The target was an HTH araC/xylS-type domain-containing protein from Gammaproteobacteria.

Target sequence: MAMAGVRFNDLVTDYRCRLAKELLLKTDERIEVIVERTGFSEPSTFYRAFKRWVGETPVEFRRRGQQGRG

Starting nanobody, numbered sequentially along the chain: QVQLVESGGGLVQAGGSLRLSCTASGYSSRFLGFAWYRQAPGKERELVAAILLYGYTAYADSVKGRFTISRDNTKNTVSLQMDSLKPEDTAVYYCNALTNSDGGDRFKDFWGQGTQVTVSS

Co-folded model of the target and the binder:
Amino acid sequence: MAMAGVRFNDLVTDYRCRLAKELLLKTDERIEVIVERTGFSEPSTFYRAFKRWVGETPVEFRRRGQQGRG
Amino acid sequence: QVQLVESGGGLVQAGGSLRLSCTASGYSSRFLGFAWYRQAPGKERELVAAILLYGYTAYADSVKGRFTISRDNTKNTVSLQMDSLKPEDTAVYYCNALTNSDGGDRFKDFWGQGTQVTVSS
């Protein structure tokens, strides 16, 4: 990974997003568990962040992504 | 309330090795990760290595393959093993840790005082 000018906060944000997407698509864990596993303290904050990052809610993302794995 | 204490810096010959340690003490909820930064004279502080939740790691290209970050949860310690050291690695090395703020919407970060690493040719 090229790290010139990269801040640690940005790495953490990027990692949390990728981890959330992986857990939503590859597991059936409840959203509340995913919130905890991605290091968020409050579900509402996770929901808002995820929608900002991905453009849809975690529930919508899981539904679309898992149905697409036939 | 959280304090980070670095150790392990010093003077070493080019090609040598050093192991830096950073121990976190005090009360905190949960660390999202730890990083090592370095700052050489006249330069900006730069991110060198990071270790995040579940052991995910990242490295600057200039140190990849030579430095290894690791975490010992039983001692709340993060380490940076630095091998094949070069004069260009000479800098003050700082430990940085992140926790949640505002439910996870923001971060609260903590910094150590720094430890000097000097690599002579």
């Amino acid at each position: 990974m090229a790290m010139a000018g990269v801040r640690f906060n940005d790495l953490v944000t990027d990692y949390r997003c990728r981890l959330a997407k992986e857990l939503l698509l590859k597991t059936d864990e409840r959203i509340e568990v995913i919130v905890e596993r991605t290091g968020f303290s409050e579900p509402s904050t996770f929901y808002r962040a995820f929608k900002r990052w991905v453009g849809e809610t975690p529930v919508e993302f899981r539904r679309r992504g898992q149905q697409g794995r036939g | 309330q959280v304090q980070l204490v670095e150790s392990g810096g010093g003077l070493v010959q080019a090609g040598g090795s050093l192991r830096l340690s950073c121990t976190a003490s005090g009360y905190s909820s949960r660390f999202l990760g730890f990083a090592w930064y370095r700052q050489a004279p006249g330069k900006e502080r730069e991110l060198v290595a990071a270790i995040l939740l579940y052991g995910y790691t990242a490295y600057a290209d200039s140190v990849k393959g030579r430095f290894t970050i690791s975490r010992d949860n039983t001692k709340n310690t993060v380490s940076l093993q630095m091998d094949s050291l070069k004069p260009e690695d000479t800098a003050v090395y700082y430990c940085n840790a992140l926790t949640n703020s505002d439910g996870g919407d923001r971060f609260k970060d903590f910094w150590g005082q720094g430890t000097q690493v000097t690599v002579s040719s």

All structures and binding effects described here were predicted by computation, and none was measured.

The first trial made L52S in CDR2 of the starting design, the initial parent, where Leu52 lay against the target's Phe8, Val12 and Tyr15. The mutation was predicted to leave a far poorer binder. Serine found no steady contact, and hydrogen bonds from binder Leu53 to target Tyr15 and binder Arg30 to target Glu36 disappeared. A small polar residue probably could not cover this hydrophobic helix face.

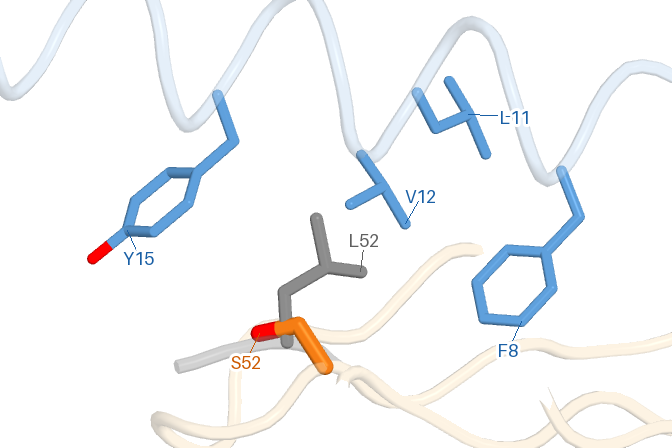
L52S beside target Phe8, Leu11, Val12 and Tyr15, with the old side chain gray, the new one orange and target residues blue. Here and below, any dashes link polar atoms that lie close in one sampled model; the description keeps to bonds found in a majority of the models.

L32V shortened a CDR1 leucine that touched target Val12 and Gly39. Predicted binding held about steady, and the parent was kept. Valine only grazed target Arg16 and Gly39, but binder Gly104 and Phe107 picked up contacts with that arginine, perhaps offsetting the lost packing.

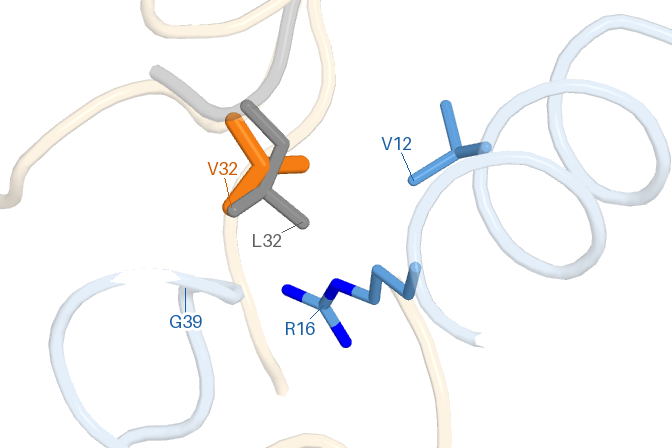
L32V with target Val12, Arg16 and Gly39.

L52G removed the side chain that rested on target Phe8, Val12 and Tyr15. The modelled complex was looser than the parent's. Glycine made no lasting contact, and binder Leu53 again lost its backbone hydrogen bond to target Tyr15. Both replacements suggested that the leucine's bulk also helped position the neighboring backbone.

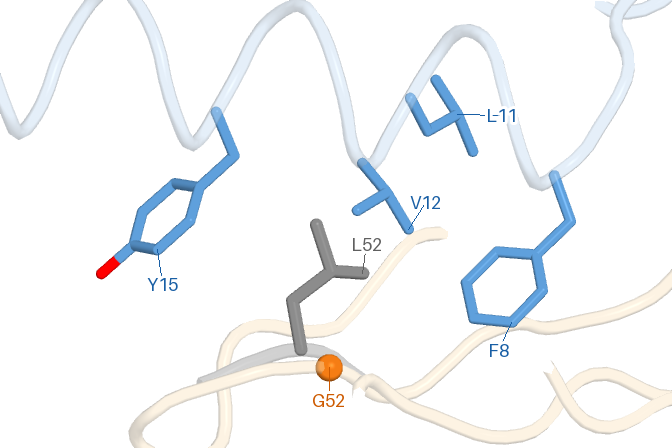
L52G with target Phe8, Leu11, Val12 and Tyr15.

F34V and A35D came together in CDR1, where Phe34 brushed target Phe8 and Ala35 packed against it. Modelling suggested a large loss of affinity. The variant could not be placed on the target with confidence, so its contacts were unknown. Burying a carboxylate beside an aromatic ring may have been costly, though the trial did not separate the mutations.

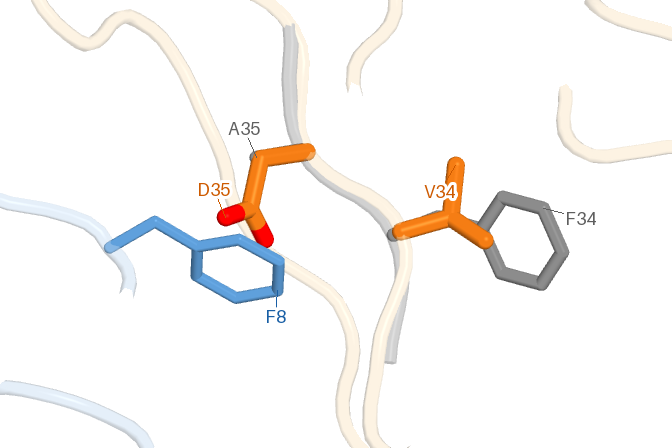
F34V and A35D near target Phe8, with the variant laid onto the parent's pose.

G104W put a large ring in place of a CDR3 glycine that lightly touched target Arg16, Phe40 and Thr45. It appeared neutral in the prediction and was not kept. Tryptophan found no stable partner, which probably explained why its added surface brought nothing.

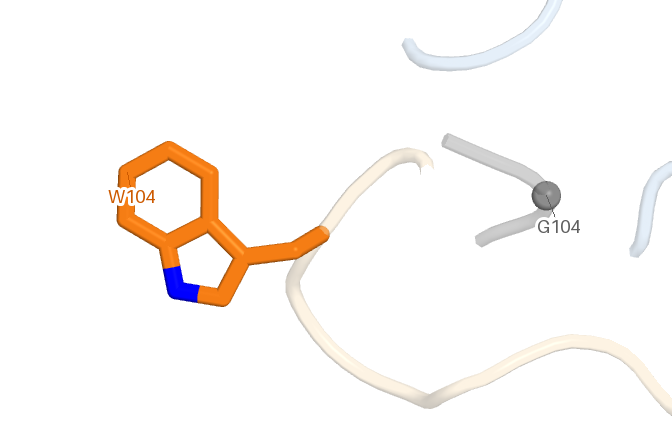
G104W, with the parent laid onto the new pose and no target residue close enough to draw.

D109S replaced a CDR3 aspartate that had no steady contact with the target. It was a predicted gain for binding, and the variant became the parent. Serine made no steady contact either, so the contacts did not explain the improvement.

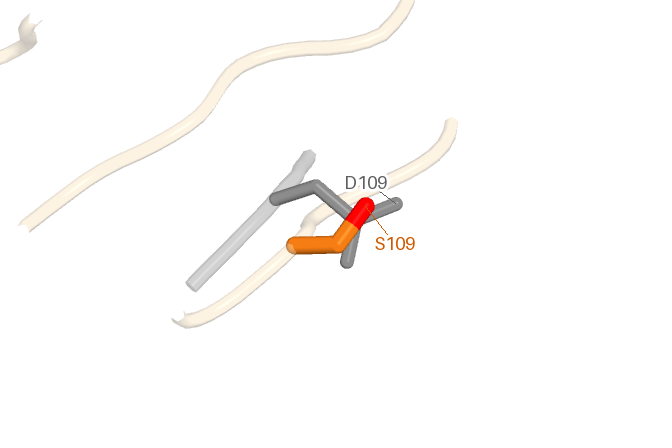
D109S, with no target residue close enough to draw.

L98D and F107N made two hydrophobic CDR3 residues polar. Both had rested on target Asn9 and Val12, and Leu98 also on target Phe8. The pair was predicted to give a poorer binder than the parent. Asp98 kept the same neighbors, and Asn107 hydrogen-bonded to target Thr13 and the Asn9 backbone, while binder Gly103 lost its bonding to target Ser41. The cost of stripping water from an aspartate may have outweighed the new bonds.

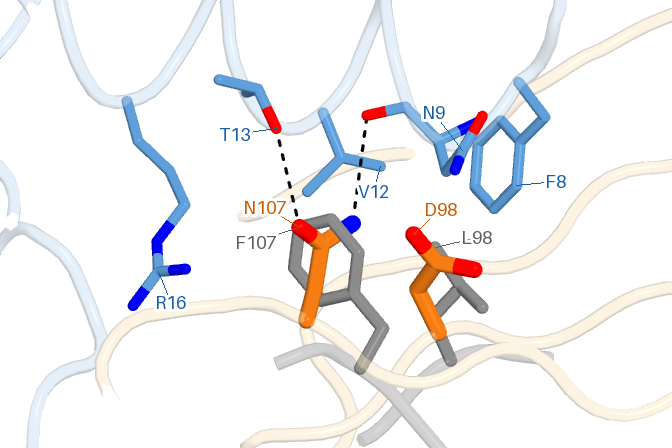
L98D and F107N with target Phe8, Asn9, Val12, Thr13 and Arg16.

N96W enlarged a CDR3 residue that only just reached target Phe8. Computed binding deteriorated sharply against the parent. No reliable pose emerged, so it remained a guess that tryptophan crowded the space around that phenylalanine.

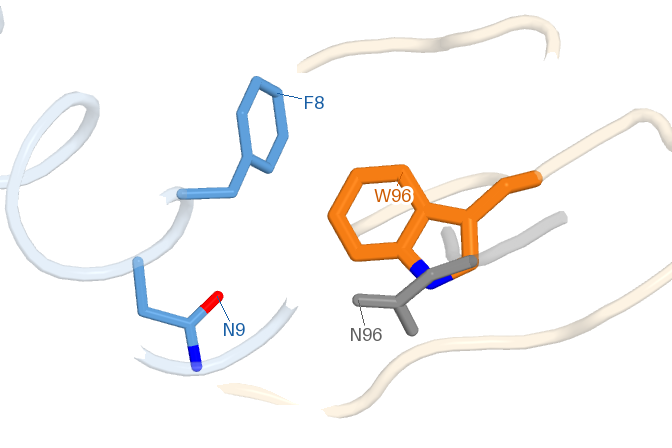
N96W with target Phe8 and Asn9.

L53D and Y54H altered neighbors in CDR2. The Leu53 backbone had hydrogen-bonded to target Tyr15, while Tyr54 lay on target Leu19 and Arg37 and bonded to the arginine's backbone. The complex was expected to be looser than the parent's. Asp53 held no steady contact and His54 merely skimmed Arg37, suggesting that the loop had given up its hold on this patch.

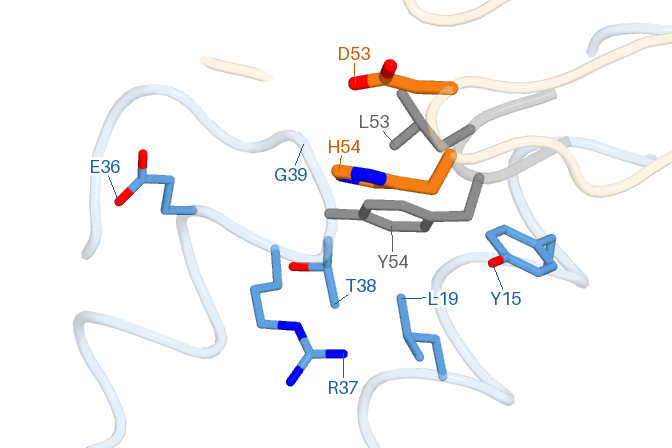
L53D and Y54H with target Tyr15, Leu19 and Glu36 through Gly39.

N100P replaced a CDR3 asparagine that hydrogen-bonded to target Arg16 and the Gly39 backbone. Modelling suggested that the binder retained its affinity, and the parent stayed. Proline made neither bond, but the backbone of binder Gly104 gained one to target Arg16, which may have compensated.

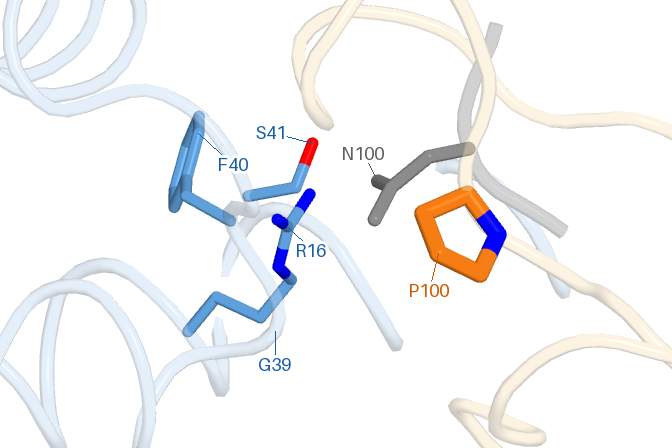
N100P with target Arg16, Gly39, Phe40 and Ser41.

L32Y introduced an aromatic ring where the binder's leucine met target Val12 and Gly39. In the prediction it appeared to compromise binding. Tyrosine lay against target Arg16 and Gly39 and bonded to the latter's backbone, but binder Asn100 lost its bonds to both, and binder Arg30 its bond to target Glu36. The larger side chain seemed to gain contacts at its neighbors' expense.

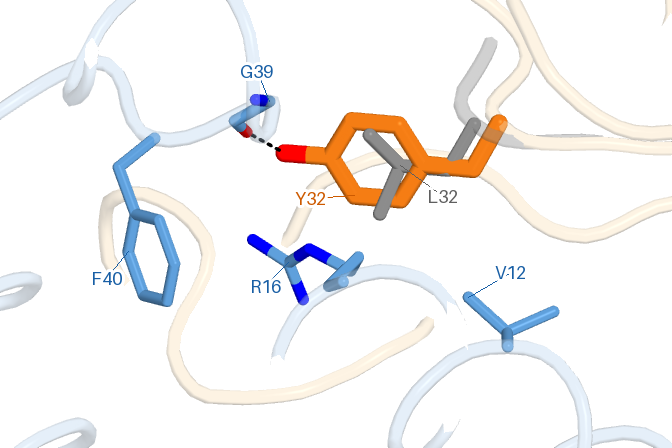
L32Y with target Val12, Arg16, Gly39 and Phe40.

The next trial paired Y54E with A58L in CDR2. Tyr54 had engaged target Leu19 and Arg37, while Ala58 scarcely reached target Met1, Met3 and Leu11. The pair was a computed gain for binding and was carried forward. Glu54 stayed against Leu19 and formed a salt bridge with Arg37, and Leu58 settled on Met3 and Leu11, although binder Tyr37 and Leu47 lost contact with target Phe8. Charge pairing, added hydrophobic contact or both could have been responsible.

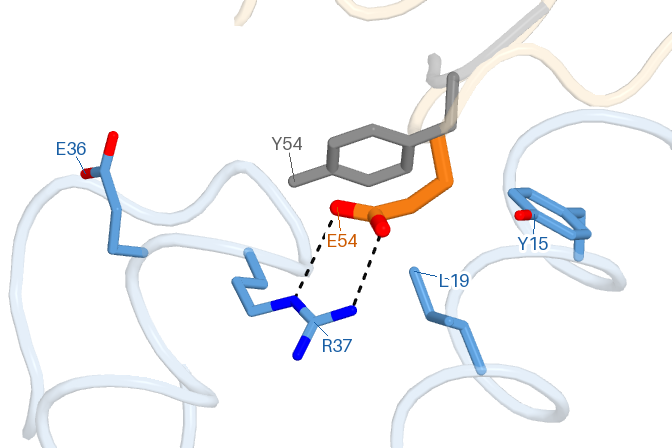
Y54E with target Tyr15, Leu19, Glu36 and Arg37.

L32E and G103R added charges to CDR1 and CDR3. In the new parent, Leu32 touched target Arg16 and Gly39, and Gly103 made backbone-to-backbone hydrogen bonds with target Ser41 and Glu42. The result was predicted to be a far poorer binder. Glu32 formed a salt bridge with Arg16, but Arg103 lost the backbone bonds and only brushed target Thr45 and Arg52. The loop may have needed glycine to approach so closely, though a partly buried glutamate could also have hurt.

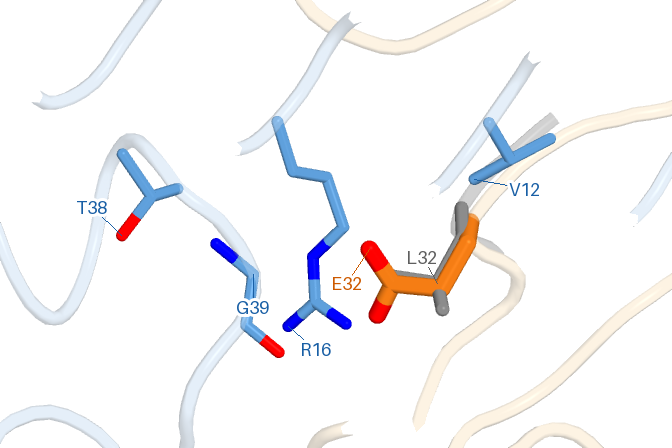
L32E with target Val12, Arg16, Thr38 and Gly39.

E54A and G104M changed the glutamate that met target Leu19 and Arg37, and the glycine whose backbone now bonded to target Arg16. Predicted binding fell far below the parent's. Ala54 had no salt bridge and only faint contact with target Tyr15 and Leu19, while Met104 exchanged the backbone bond for packing against target Thr45 and Arg48. That packing probably could not repay the lost polar interactions, but neither mutation was tested alone.

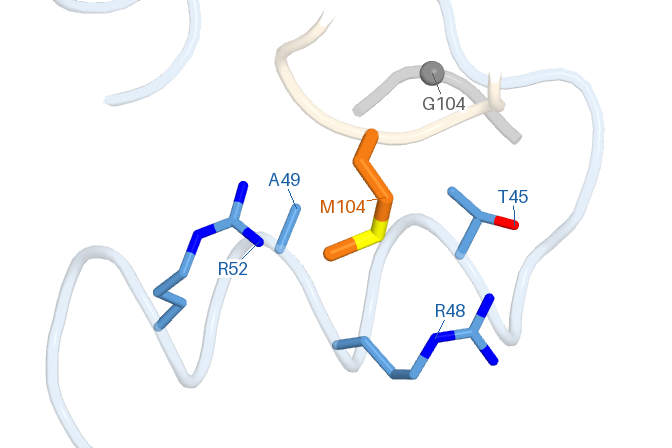
G104M with target Thr45, Arg48, Ala49 and Arg52, the parent laid onto the new pose.

A35P replaced the CDR1 alanine that sat against target Phe8. The modelled complex was about as tight as the parent's, and the mutation was not adopted. Proline kept the contact, consistent with a site that accepted compact nonpolar residues more readily than the earlier aspartate.

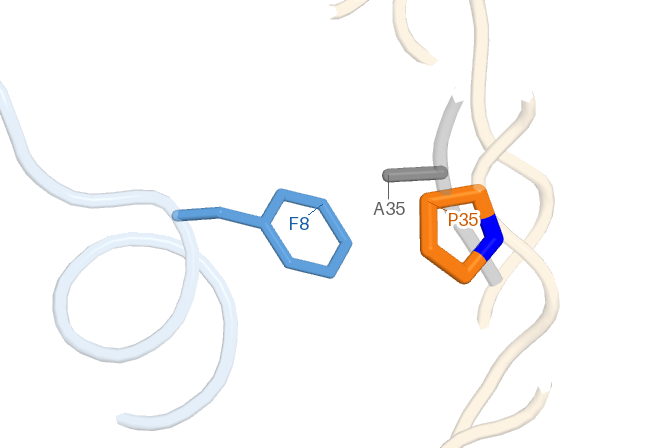
A35P with target Phe8.

E54Y and G55D restored tyrosine in place of the glutamate paired with target Arg37, and changed an adjacent glycine that had no steady contact. Together they appeared to weaken predicted binding. Tyr54 recovered its original contacts in place of the salt bridge, and Asp55 found no partner. This fitted a preference for an acid placed exactly at binder position 54, although losing the flexible glycine could also have strained the loop.

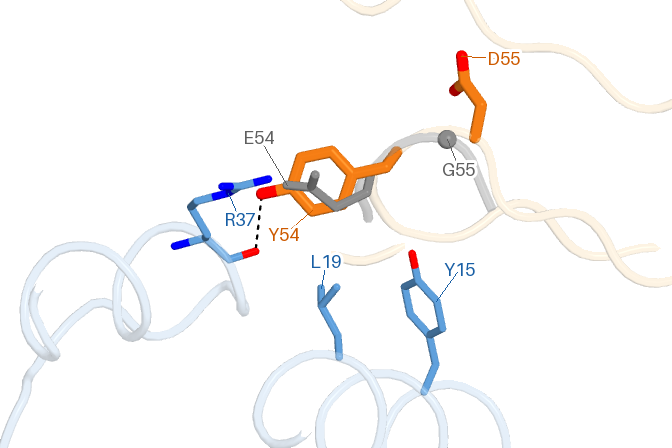
E54Y and G55D with target Tyr15, Leu19 and Arg37.

L52S was tried again on the current parent, whose Leu52 still covered target Phe8, Val12 and Tyr15. It was a large predicted loss for binding. Serine barely reached Tyr15, and binder Leu53 lost its hold on target Tyr15 and Thr38. The gains made elsewhere had apparently not reduced the need for this leucine.

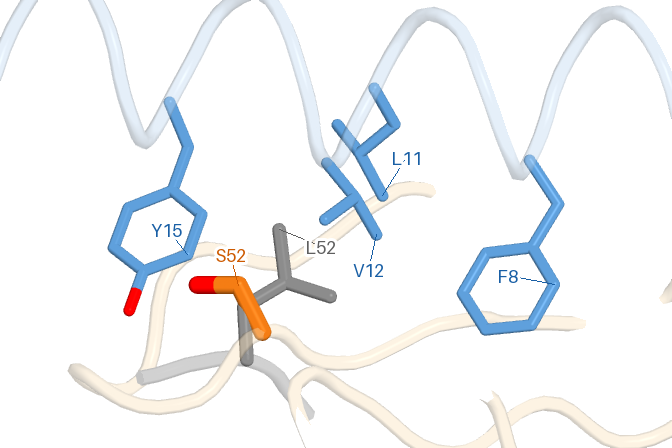
L52S with target Phe8, Leu11, Val12 and Tyr15.

F34V and F107Q replaced two binder phenylalanines, the first grazing target Phe8 and the second resting on target Asn9 and Val12. The pair was predicted to make a better binder, which became the parent. Val34 remained in light contact with Phe8. Gln107 kept the packing and added hydrogen bonds to target Asn9, Thr13 and Arg16, probably because it was long enough to lie along the helix while presenting an amide. The contacts pointed to glutamine, but the trial did not isolate it. The tolerance of Val34 here also made A35D the likelier cause of the earlier loss.

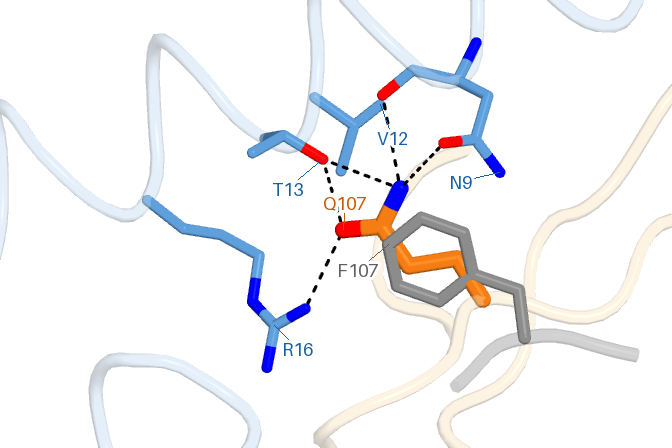
F107Q with target Asn9, Val12, Thr13 and Arg16.

L98I and N100P changed the CDR3 leucine lying on target Phe8, Asn9 and Val12, and the asparagine bonded to the backbone of target Gly39. Computed binding held roughly steady, and the parent was retained. Ile98 kept the same packing partners, while Pro100 gave up the bond. A similar hydrophobic residue seemed sufficient at 98, and the bond from 100 again looked dispensable.

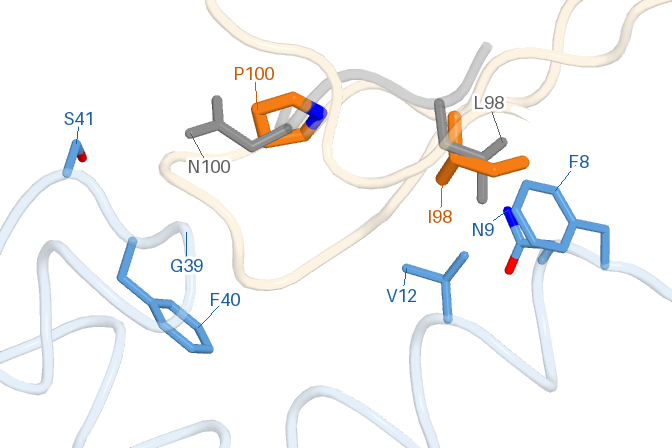
L98I and N100P with target Phe8, Asn9, Val12 and Gly39 through Ser41.

The best design overall carried F34V, Y54E, A58L, F107Q and D109S. It was predicted to bind far better than the starting nanobody, with a confidently modelled interface.

Final sequence: QVQLVESGGGLVQAGGSLRLSCTASGYSSRFLGVAWYRQAPGKERELVAAILLEGYTLYADSVKGRFTISRDNTKNTVSLQMDSLKPEDTAVYYCNALTNSDGGDRQKSFWGQGTQVTVSS

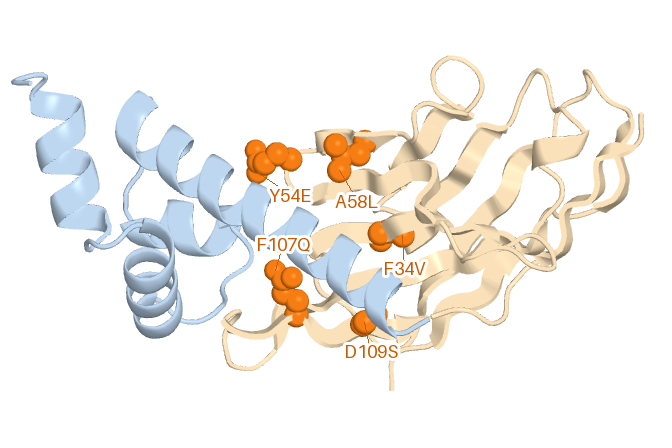
The final complex, with the target pale blue, the binder pale orange and side chains that differ from the start as orange spheres.

Overall, the predictions favored a nonpolar core over the target's Phe8, Val12 and Tyr15. Binder Leu52 had the clearest support, since serine and glycine each lowered predicted binding on their own. Nearby, the models suited a compact nonpolar residue at binder position 35 and leucine or isoleucine at 98.

Around that core they favored well-placed polar groups: binder Glu54 facing target Arg37, and binder Gln107 reaching target Asn9, Thr13 and Arg16. Each arrived with a partner mutation, so its individual value remained an inference. Binder Gly103 paired its backbone with target Ser41 and Glu42 and looked worth keeping, while binder Ser109 was favored for no visible reason.

The predictions argued against shrinking binder position 52, and against tyrosine at 32 or tryptophan at 96. Less certainly, because the evidence came from paired mutations, they disfavored acids at 35 and 98, next to target Phe8. New hydrogen bonds or salt bridges were no guarantee of better predicted binding, particularly when existing backbone bonds were lost along the way.